# Nanobody edits against a DUF3291 domain-containing protein

A tryptophan on a beta strand sits in the middle of this site on the target, a DUF3291 domain-containing protein. All three binding loops of the starting nanobody, CDR1 to CDR3, touch it. The structures and binding effects described here are computed predictions, and none is an experimental measurement.

Target sequence: MPTLPWIPAAQAAPTSEVVVMASRFRVRGLRHVLLFFIDSMRVLAQMRKADGAVGVSLVAHPLRREFATLSAWRDRAALDAAVRGEPHRSVMRRQRAAMADSAFRFWTTPAESLPLT

Starting binder: DVQLVESGGGLVQAGGSLRLSCAASGFTIDEYAMYWGRQAPGKGREWVSGIYVIVDATAYASSVKGRFTISRDNAKNTLYLQMNNLKPEDTALYYCARDDGEDPYRSYWGQGTQVTVSS

Residues are numbered sequentially along each chain, without an antibody numbering scheme. Each trial makes one edit to the template, meaning the best binder so far.

Trial 1. Q: What does methionine do in place of Pro104? This CDR3 proline nestles against target Val19, Arg76, Phe106 and Trp107, and its backbone hydrogen-bonds to Thr108. A: Predicted affinity falls sharply, and no reliable bound arrangement emerges. The proline ring probably both fits this surface and holds the backbone in position, which a flexible chain cannot do.

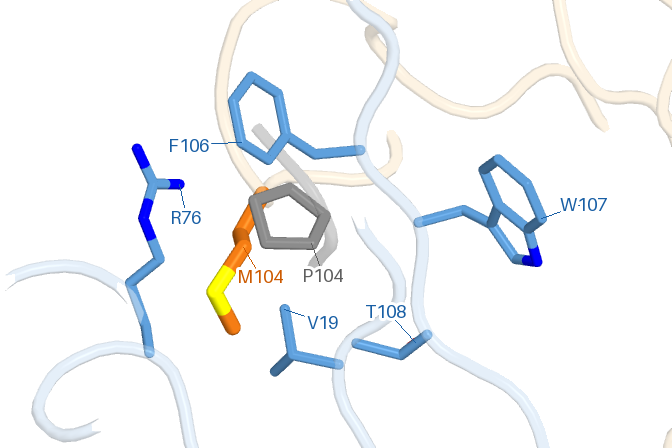
Methionine (orange) in place of Pro104 (gray), with target Val19, Arg76, Phe106, Trp107 and Thr108 (blue). Here and below, any dashes link polar atoms that lie close in one sampled model; only those that persist from model to model count as bonds in the text.

Trial 2. Q: How does valine fare in place of Ala33, a CDR1 residue resting on target Trp107? A: It underperforms in silico. Valine still meets the tryptophan, but binder Asp99 no longer does, and Gly101 loses its backbone hydrogen bond to target Phe106. The added methyl groups may nudge CDR3 out of position.

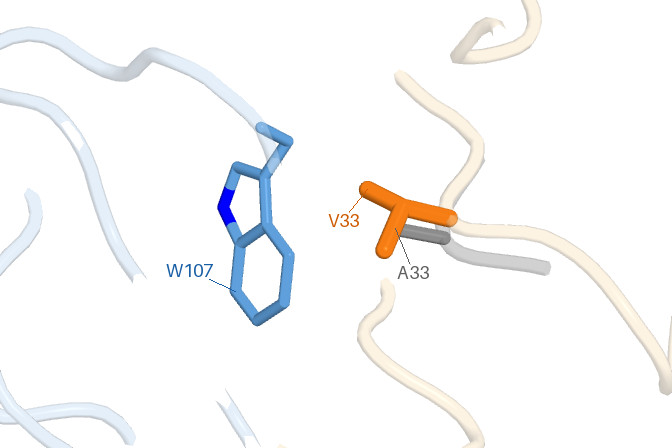
Valine in place of Ala33, beside target Trp107.

Trial 3. Q: What about leucine in place of Gly101, which pairs the CDR3 backbone with that of target Phe106? A: Predicted affinity decreases steeply. The binder cannot be placed with confidence, perhaps because the pairing needs a loop shape that glycine adopts easily and leucine offers nothing in exchange.

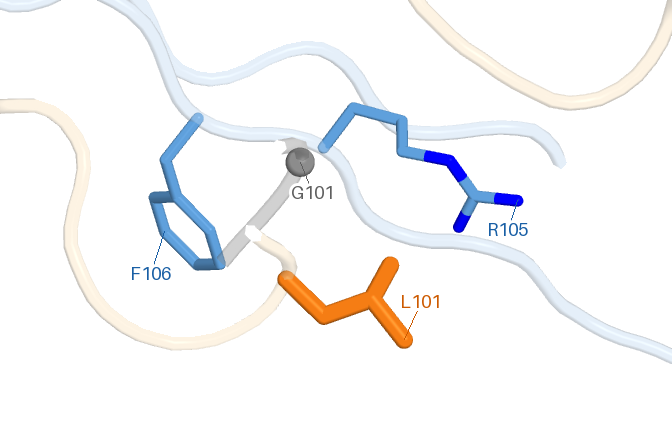
Leucine in place of Gly101, with target Arg105 and Phe106.

Trial 4. Q: What comes of arginine in place of Ser107, a CDR3 residue with no lasting hold on the target? A: Predicted affinity rises, and the edit joins the template. Arginine forms a salt bridge with target Glu17 and hydrogen bonds with Thr108, so its reach and positive charge likely explain the gain. Binder Tyr35 also bonds to the Thr108 backbone and Trp47 meets target Glu112, while binder Thr58 loses a hydrogen bond to target Thr117.

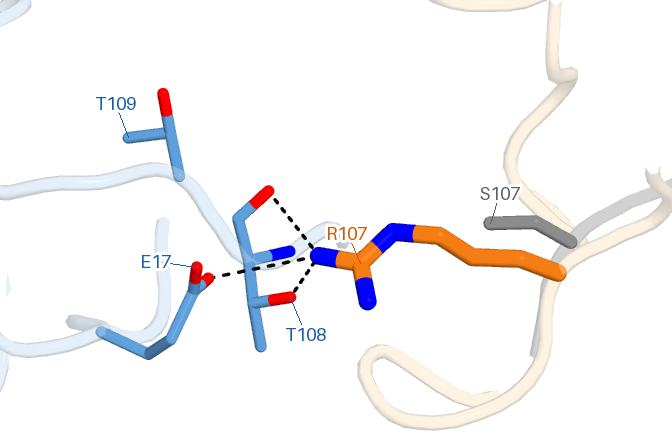
Arginine in place of Ser107, with target Glu17, Thr108 and Thr109.

Trial 5. Q: How does tyrosine do in place of Val55, which leans on target Leu70 from CDR2? A: Predicted affinity decreases. The ring keeps Leu70, adds target Ser57, Val59, Ala68 and Thr69, and hydrogen-bonds to that serine. The backbone of binder Ser62 also bonds to target Glu112. These added contacts do not explain the decline.

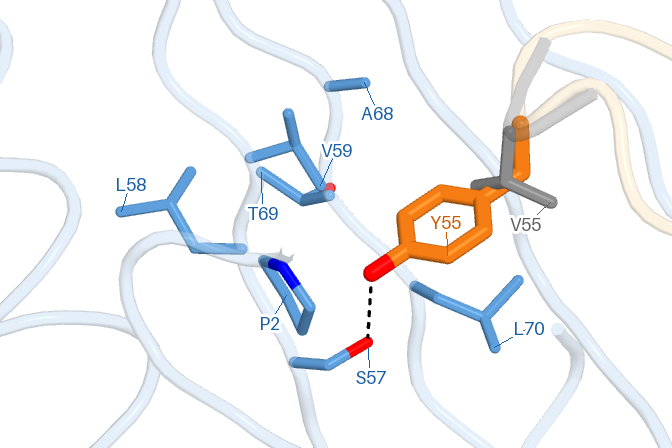
Tyrosine in place of Val55, with target residues including Ser57, Val59, Ala68, Thr69 and Leu70.

Trial 6. Q: What happens with phenylalanine in place of Ala33, against target Trp107? A: The variant underperforms the template in silico. It keeps the tryptophan contact and restores binder Thr58's bond to target Thr117. However, binder Tyr35 and Tyr52 lose hydrogen bonds to target Thr108 and Thr109 respectively, and Trp47 leaves target Glu112. The large ring may displace its neighbors.

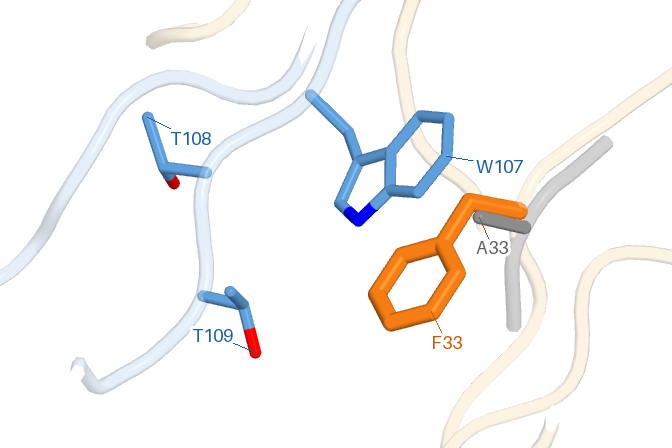
Phenylalanine in place of Ala33, with target Trp107, Thr108 and Thr109.

Trial 7. Q: What about asparagine in place of Asp99, a CDR3 residue lying against target Trp107? A: Predicted affinity is essentially unchanged, so the template keeps aspartate. The similarly sized amide makes the same contact, suggesting that the negative charge matters little here.

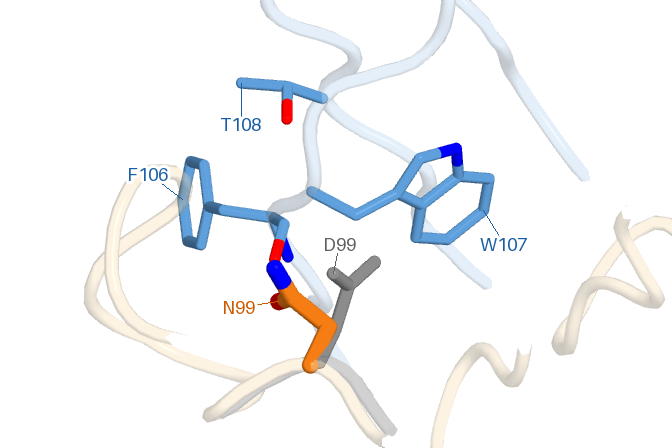
Asparagine in place of Asp99, with target Phe106, Trp107 and Thr108.

Trial 8. Q: How does threonine fare in place of Ala33, next to target Trp107? A: It outperforms alanine in silico and is carried forward. The contact remains Trp107 alone, which leaves the gain unexplained. Threonine is about the size of valine, so its hydroxyl may make the difference, although valine's trial uses an earlier template.

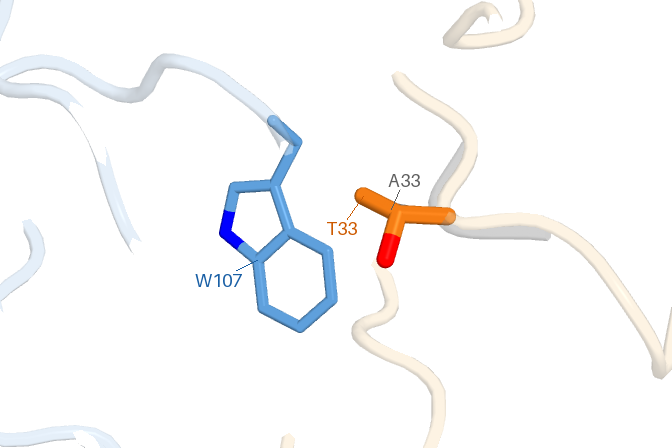
Threonine in place of Ala33, beside target Trp107.

Trial 9. Q: What does phenylalanine do in place of Ile54, the CDR2 residue covering target Ala22, Ser23, Arg24 and Arg105? A: Predicted affinity falls. The ring retains those partners and adds target Ala103 and Phe104, so lost contacts are not the cause. A branched aliphatic chain may simply fit these strands better.

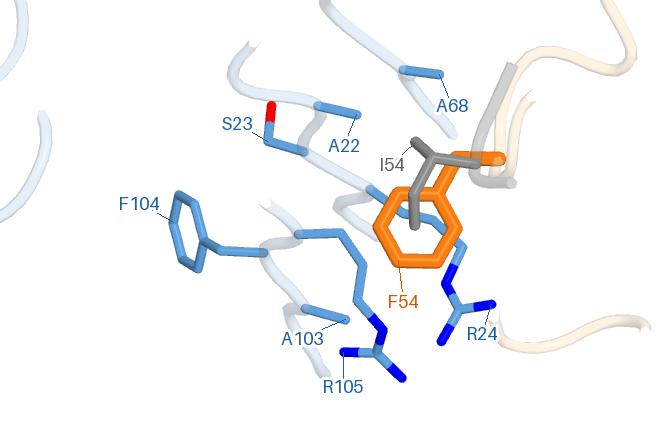
Phenylalanine in place of Ile54, with target residues including Ala22, Ser23, Arg24, Ala103, Phe104 and Arg105.

Trial 10. Q: What comes of asparagine in place of Gly101, the backbone partner of target Phe106? A: Predicted affinity falls by a wide margin. Asparagine lies against target Arg105 and hydrogen-bonds to it, but the backbone pairing disappears. The new bond is apparently a poor substitute.

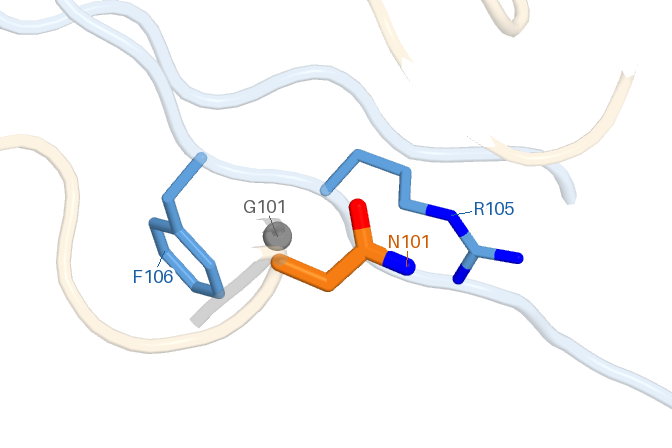
Asparagine in place of Gly101, with target Arg105 and Phe106.

Trial 11. Q: What about methionine in place of Glu102, whose backbone links CDR3 to Arg76 on a target helix? A: The two perform about equally in silico, and glutamate stays. Methionine preserves that hydrogen bond and also touches target Phe106. This position seems to contribute mainly through its backbone.

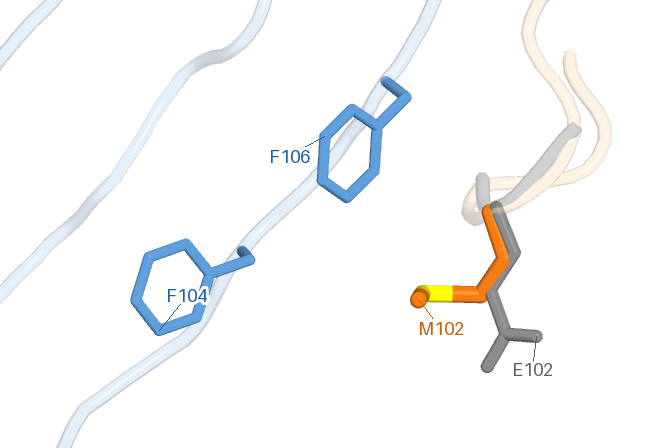
Methionine in place of Glu102, with target Phe104 and Phe106.

Trial 12. Q: How does tyrosine do in place of Gly101, opposite the backbone of target Phe106? A: Predicted affinity holds roughly level, and the template keeps glycine. The pairing is lost, as is binder Glu102's bond to target Arg76. However, the ring rests on target Arg105, which also gains a salt bridge to binder Asp99. These gains plausibly offset the losses.

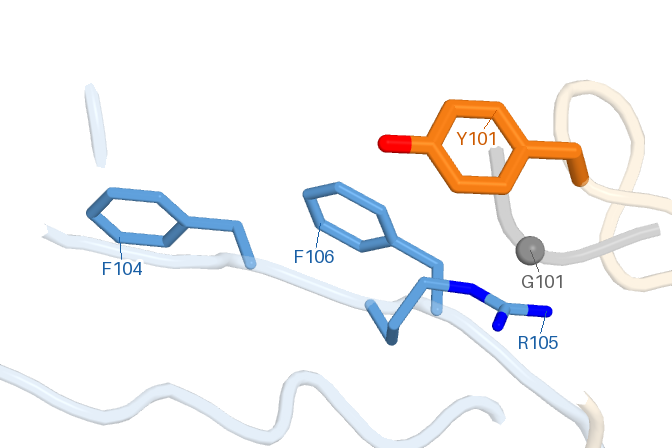
Tyrosine in place of Gly101, with target Phe104, Arg105 and Phe106.

Trial 13. Q: What happens with aspartate in place of Tyr52? This CDR2 tyrosine touches target Trp107, Thr109 and Leu116, and hydrogen-bonds to Thr109. A: Predicted affinity decreases greatly, with no convincing complex. A short, charged side chain probably cannot cover this largely nonpolar patch and is costly to bury there.

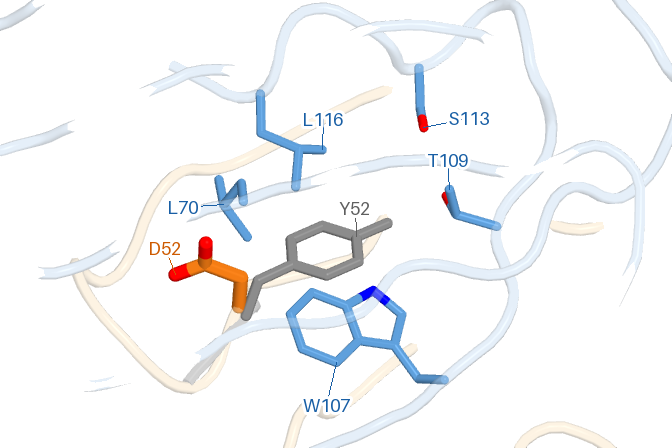
Aspartate in place of Tyr52, with target Leu70, Trp107, Thr109, Ser113 and Leu116.

Trial 14. Q: How does serine fare in place of Pro104, amid target Val19, Arg76, Phe106 and Trp107? A: It underperforms badly in silico, leaving the binder's position uncertain. Serine is compact, but likely lacks the rigidity and nonpolar surface this spot needs.

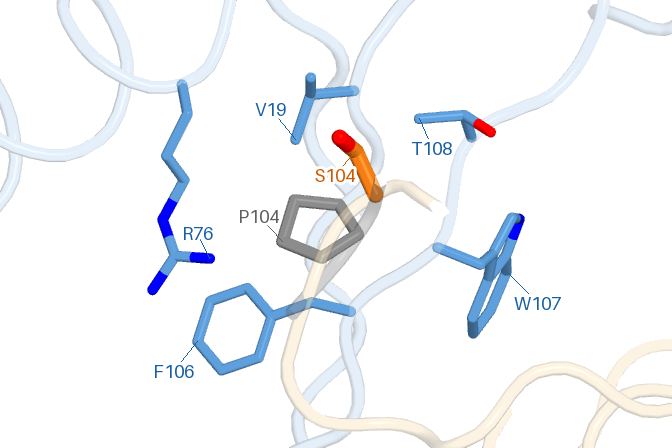
Serine in place of Pro104, with target Val19, Arg76 and Phe106 through Thr108.

Trial 15. Q: What does serine do in place of Ala57, where CDR2 meets target Leu116 and Thr117? A: Predicted affinity hardly moves, so alanine remains. Serine keeps both contacts and adds a hydrogen bond to the Thr117 backbone, which may only repay the cost of taking its hydroxyl out of water.

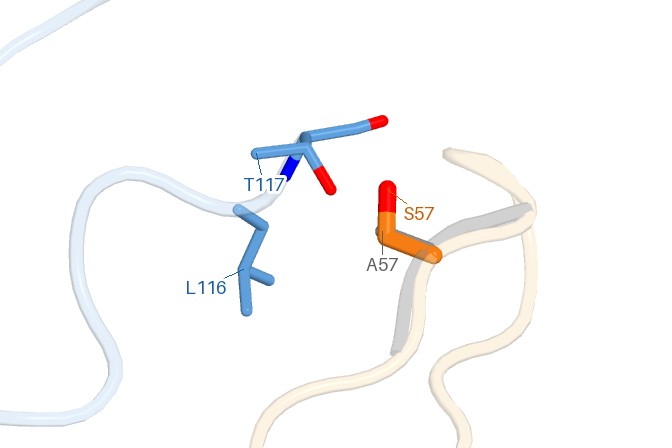
Serine in place of Ala57, with target Leu116 and Thr117.

Trial 16. Q: What about asparagine in place of Pro104, which bonds to target Thr108 beside Phe106 and Trp107? A: Predicted affinity falls far below the template's, and no dependable binding geometry appears. A polar amide is presumably a poor match for these aromatic neighbors, and it leaves the loop less constrained.

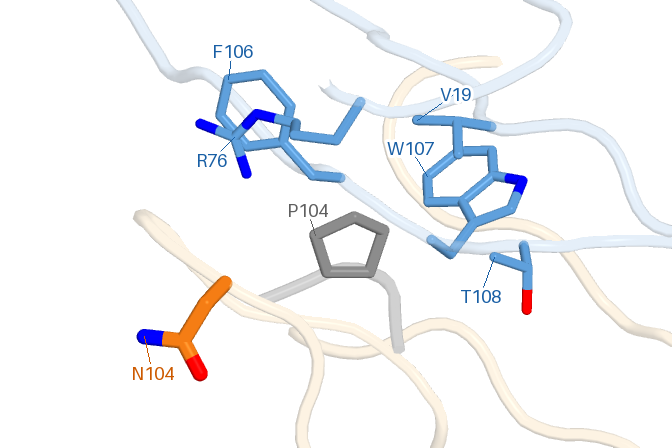
Asparagine in place of Pro104, laid onto the template's pose, with target Val19, Arg76 and Phe106 through Thr108.

Trial 17. Q: What comes of serine in place of Asp99, against target Trp107? A: Predicted affinity increases, and serine enters the template. It only grazes the tryptophan, and binder Pro104 loses a hydrogen bond to target Thr108 while keeping their backbone pairing. The contacts do not account for the gain. Since asparagine makes little difference, smaller size may matter more than removing the charge.

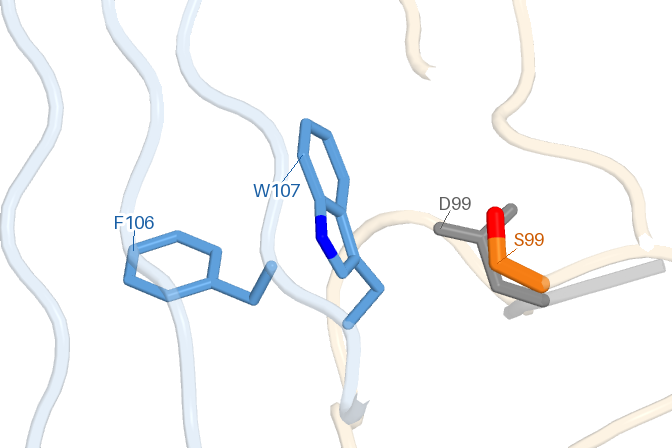
Serine in place of Asp99, with target Phe106 and Trp107.

Trial 18. Q: How does aspartate do in place of Gly101, which hydrogen-bonds to target Phe106? A: It underperforms in silico. Aspartate merely brushes Phe106 and the backbone bond is gone, apparently without the compensation that tyrosine brings.

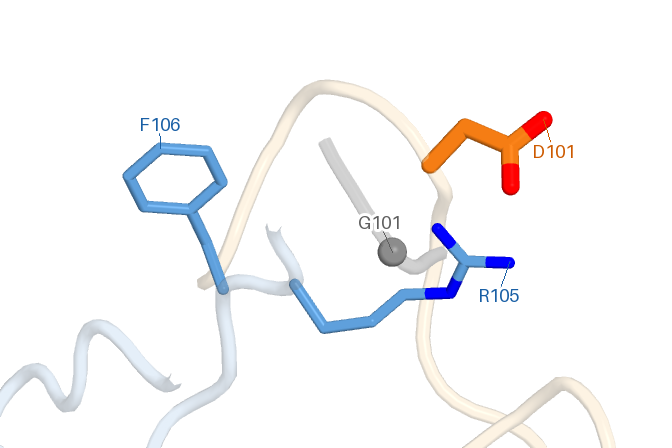
Aspartate in place of Gly101, with target Arg105 and Phe106.

Trial 19. Q: What happens with threonine in place of Pro104, still paired with target Thr108 and touching Val19, Arg76, Phe106 and Trp107? A: Predicted affinity decreases sharply, and the bound arrangement is unresolved. Threonine's branching restricts the backbone somewhat, but seemingly cannot reproduce the shape of proline's ring.

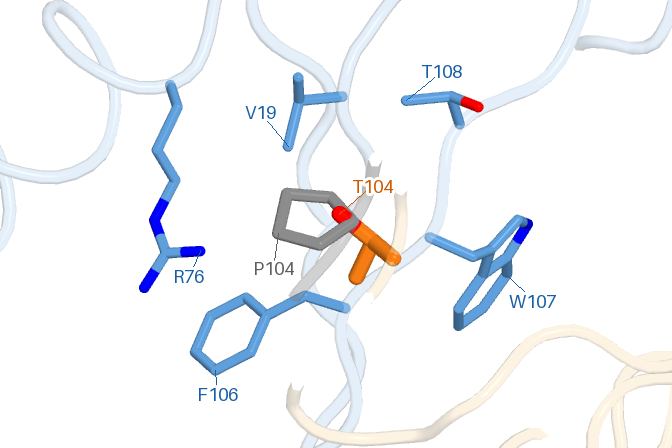
Threonine in place of Pro104, with target Val19, Arg76 and Phe106 through Thr108.

The best design overall is that of trial 17, which far outperforms the starting binder in silico and has a confidently predicted interface. It carries threonine in place of Ala33, serine in place of Asp99 and arginine in place of Ser107.

Final binder: DVQLVESGGGLVQAGGSLRLSCAASGFTIDEYTMYWGRQAPGKGREWVSGIYVIVDATAYASSVKGRFTISRDNAKNTLYLQMNNLKPEDTALYYCARSDGEDPYRRYWGQGTQVTVSS

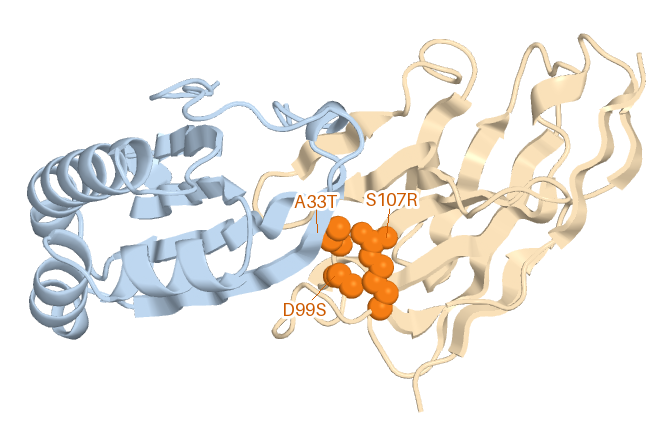
The final complex, with the target pale blue, the binder pale orange and side chains that differ from the start as orange spheres.

The predictions favor a binder that pairs its CDR3 backbone with the target strand from Phe106 to Thr108 and surrounds Trp107. That calls for proline at binder position 104 and glycine at 101, where tyrosine is the only tested alternative to break even, and does so with Asp99 present. Binder Tyr52 supplies an aromatic ring and a hydroxyl, while Arg107 brings a long, positive side chain to target Glu17. Beside the tryptophan, small hydroxyl-bearing residues do best: threonine at 33 and serine at 99. Positions 57 and 102 tolerate the edits tried.

The predictions argue against replacing binder Pro104, putting aspartate at 52, or using leucine, asparagine or aspartate at 101. They also disfavor valine or phenylalanine at 33, and prefer the branched aliphatic Ile54 and Val55 to the aromatic rings tried there, even though those rings touch more of the target.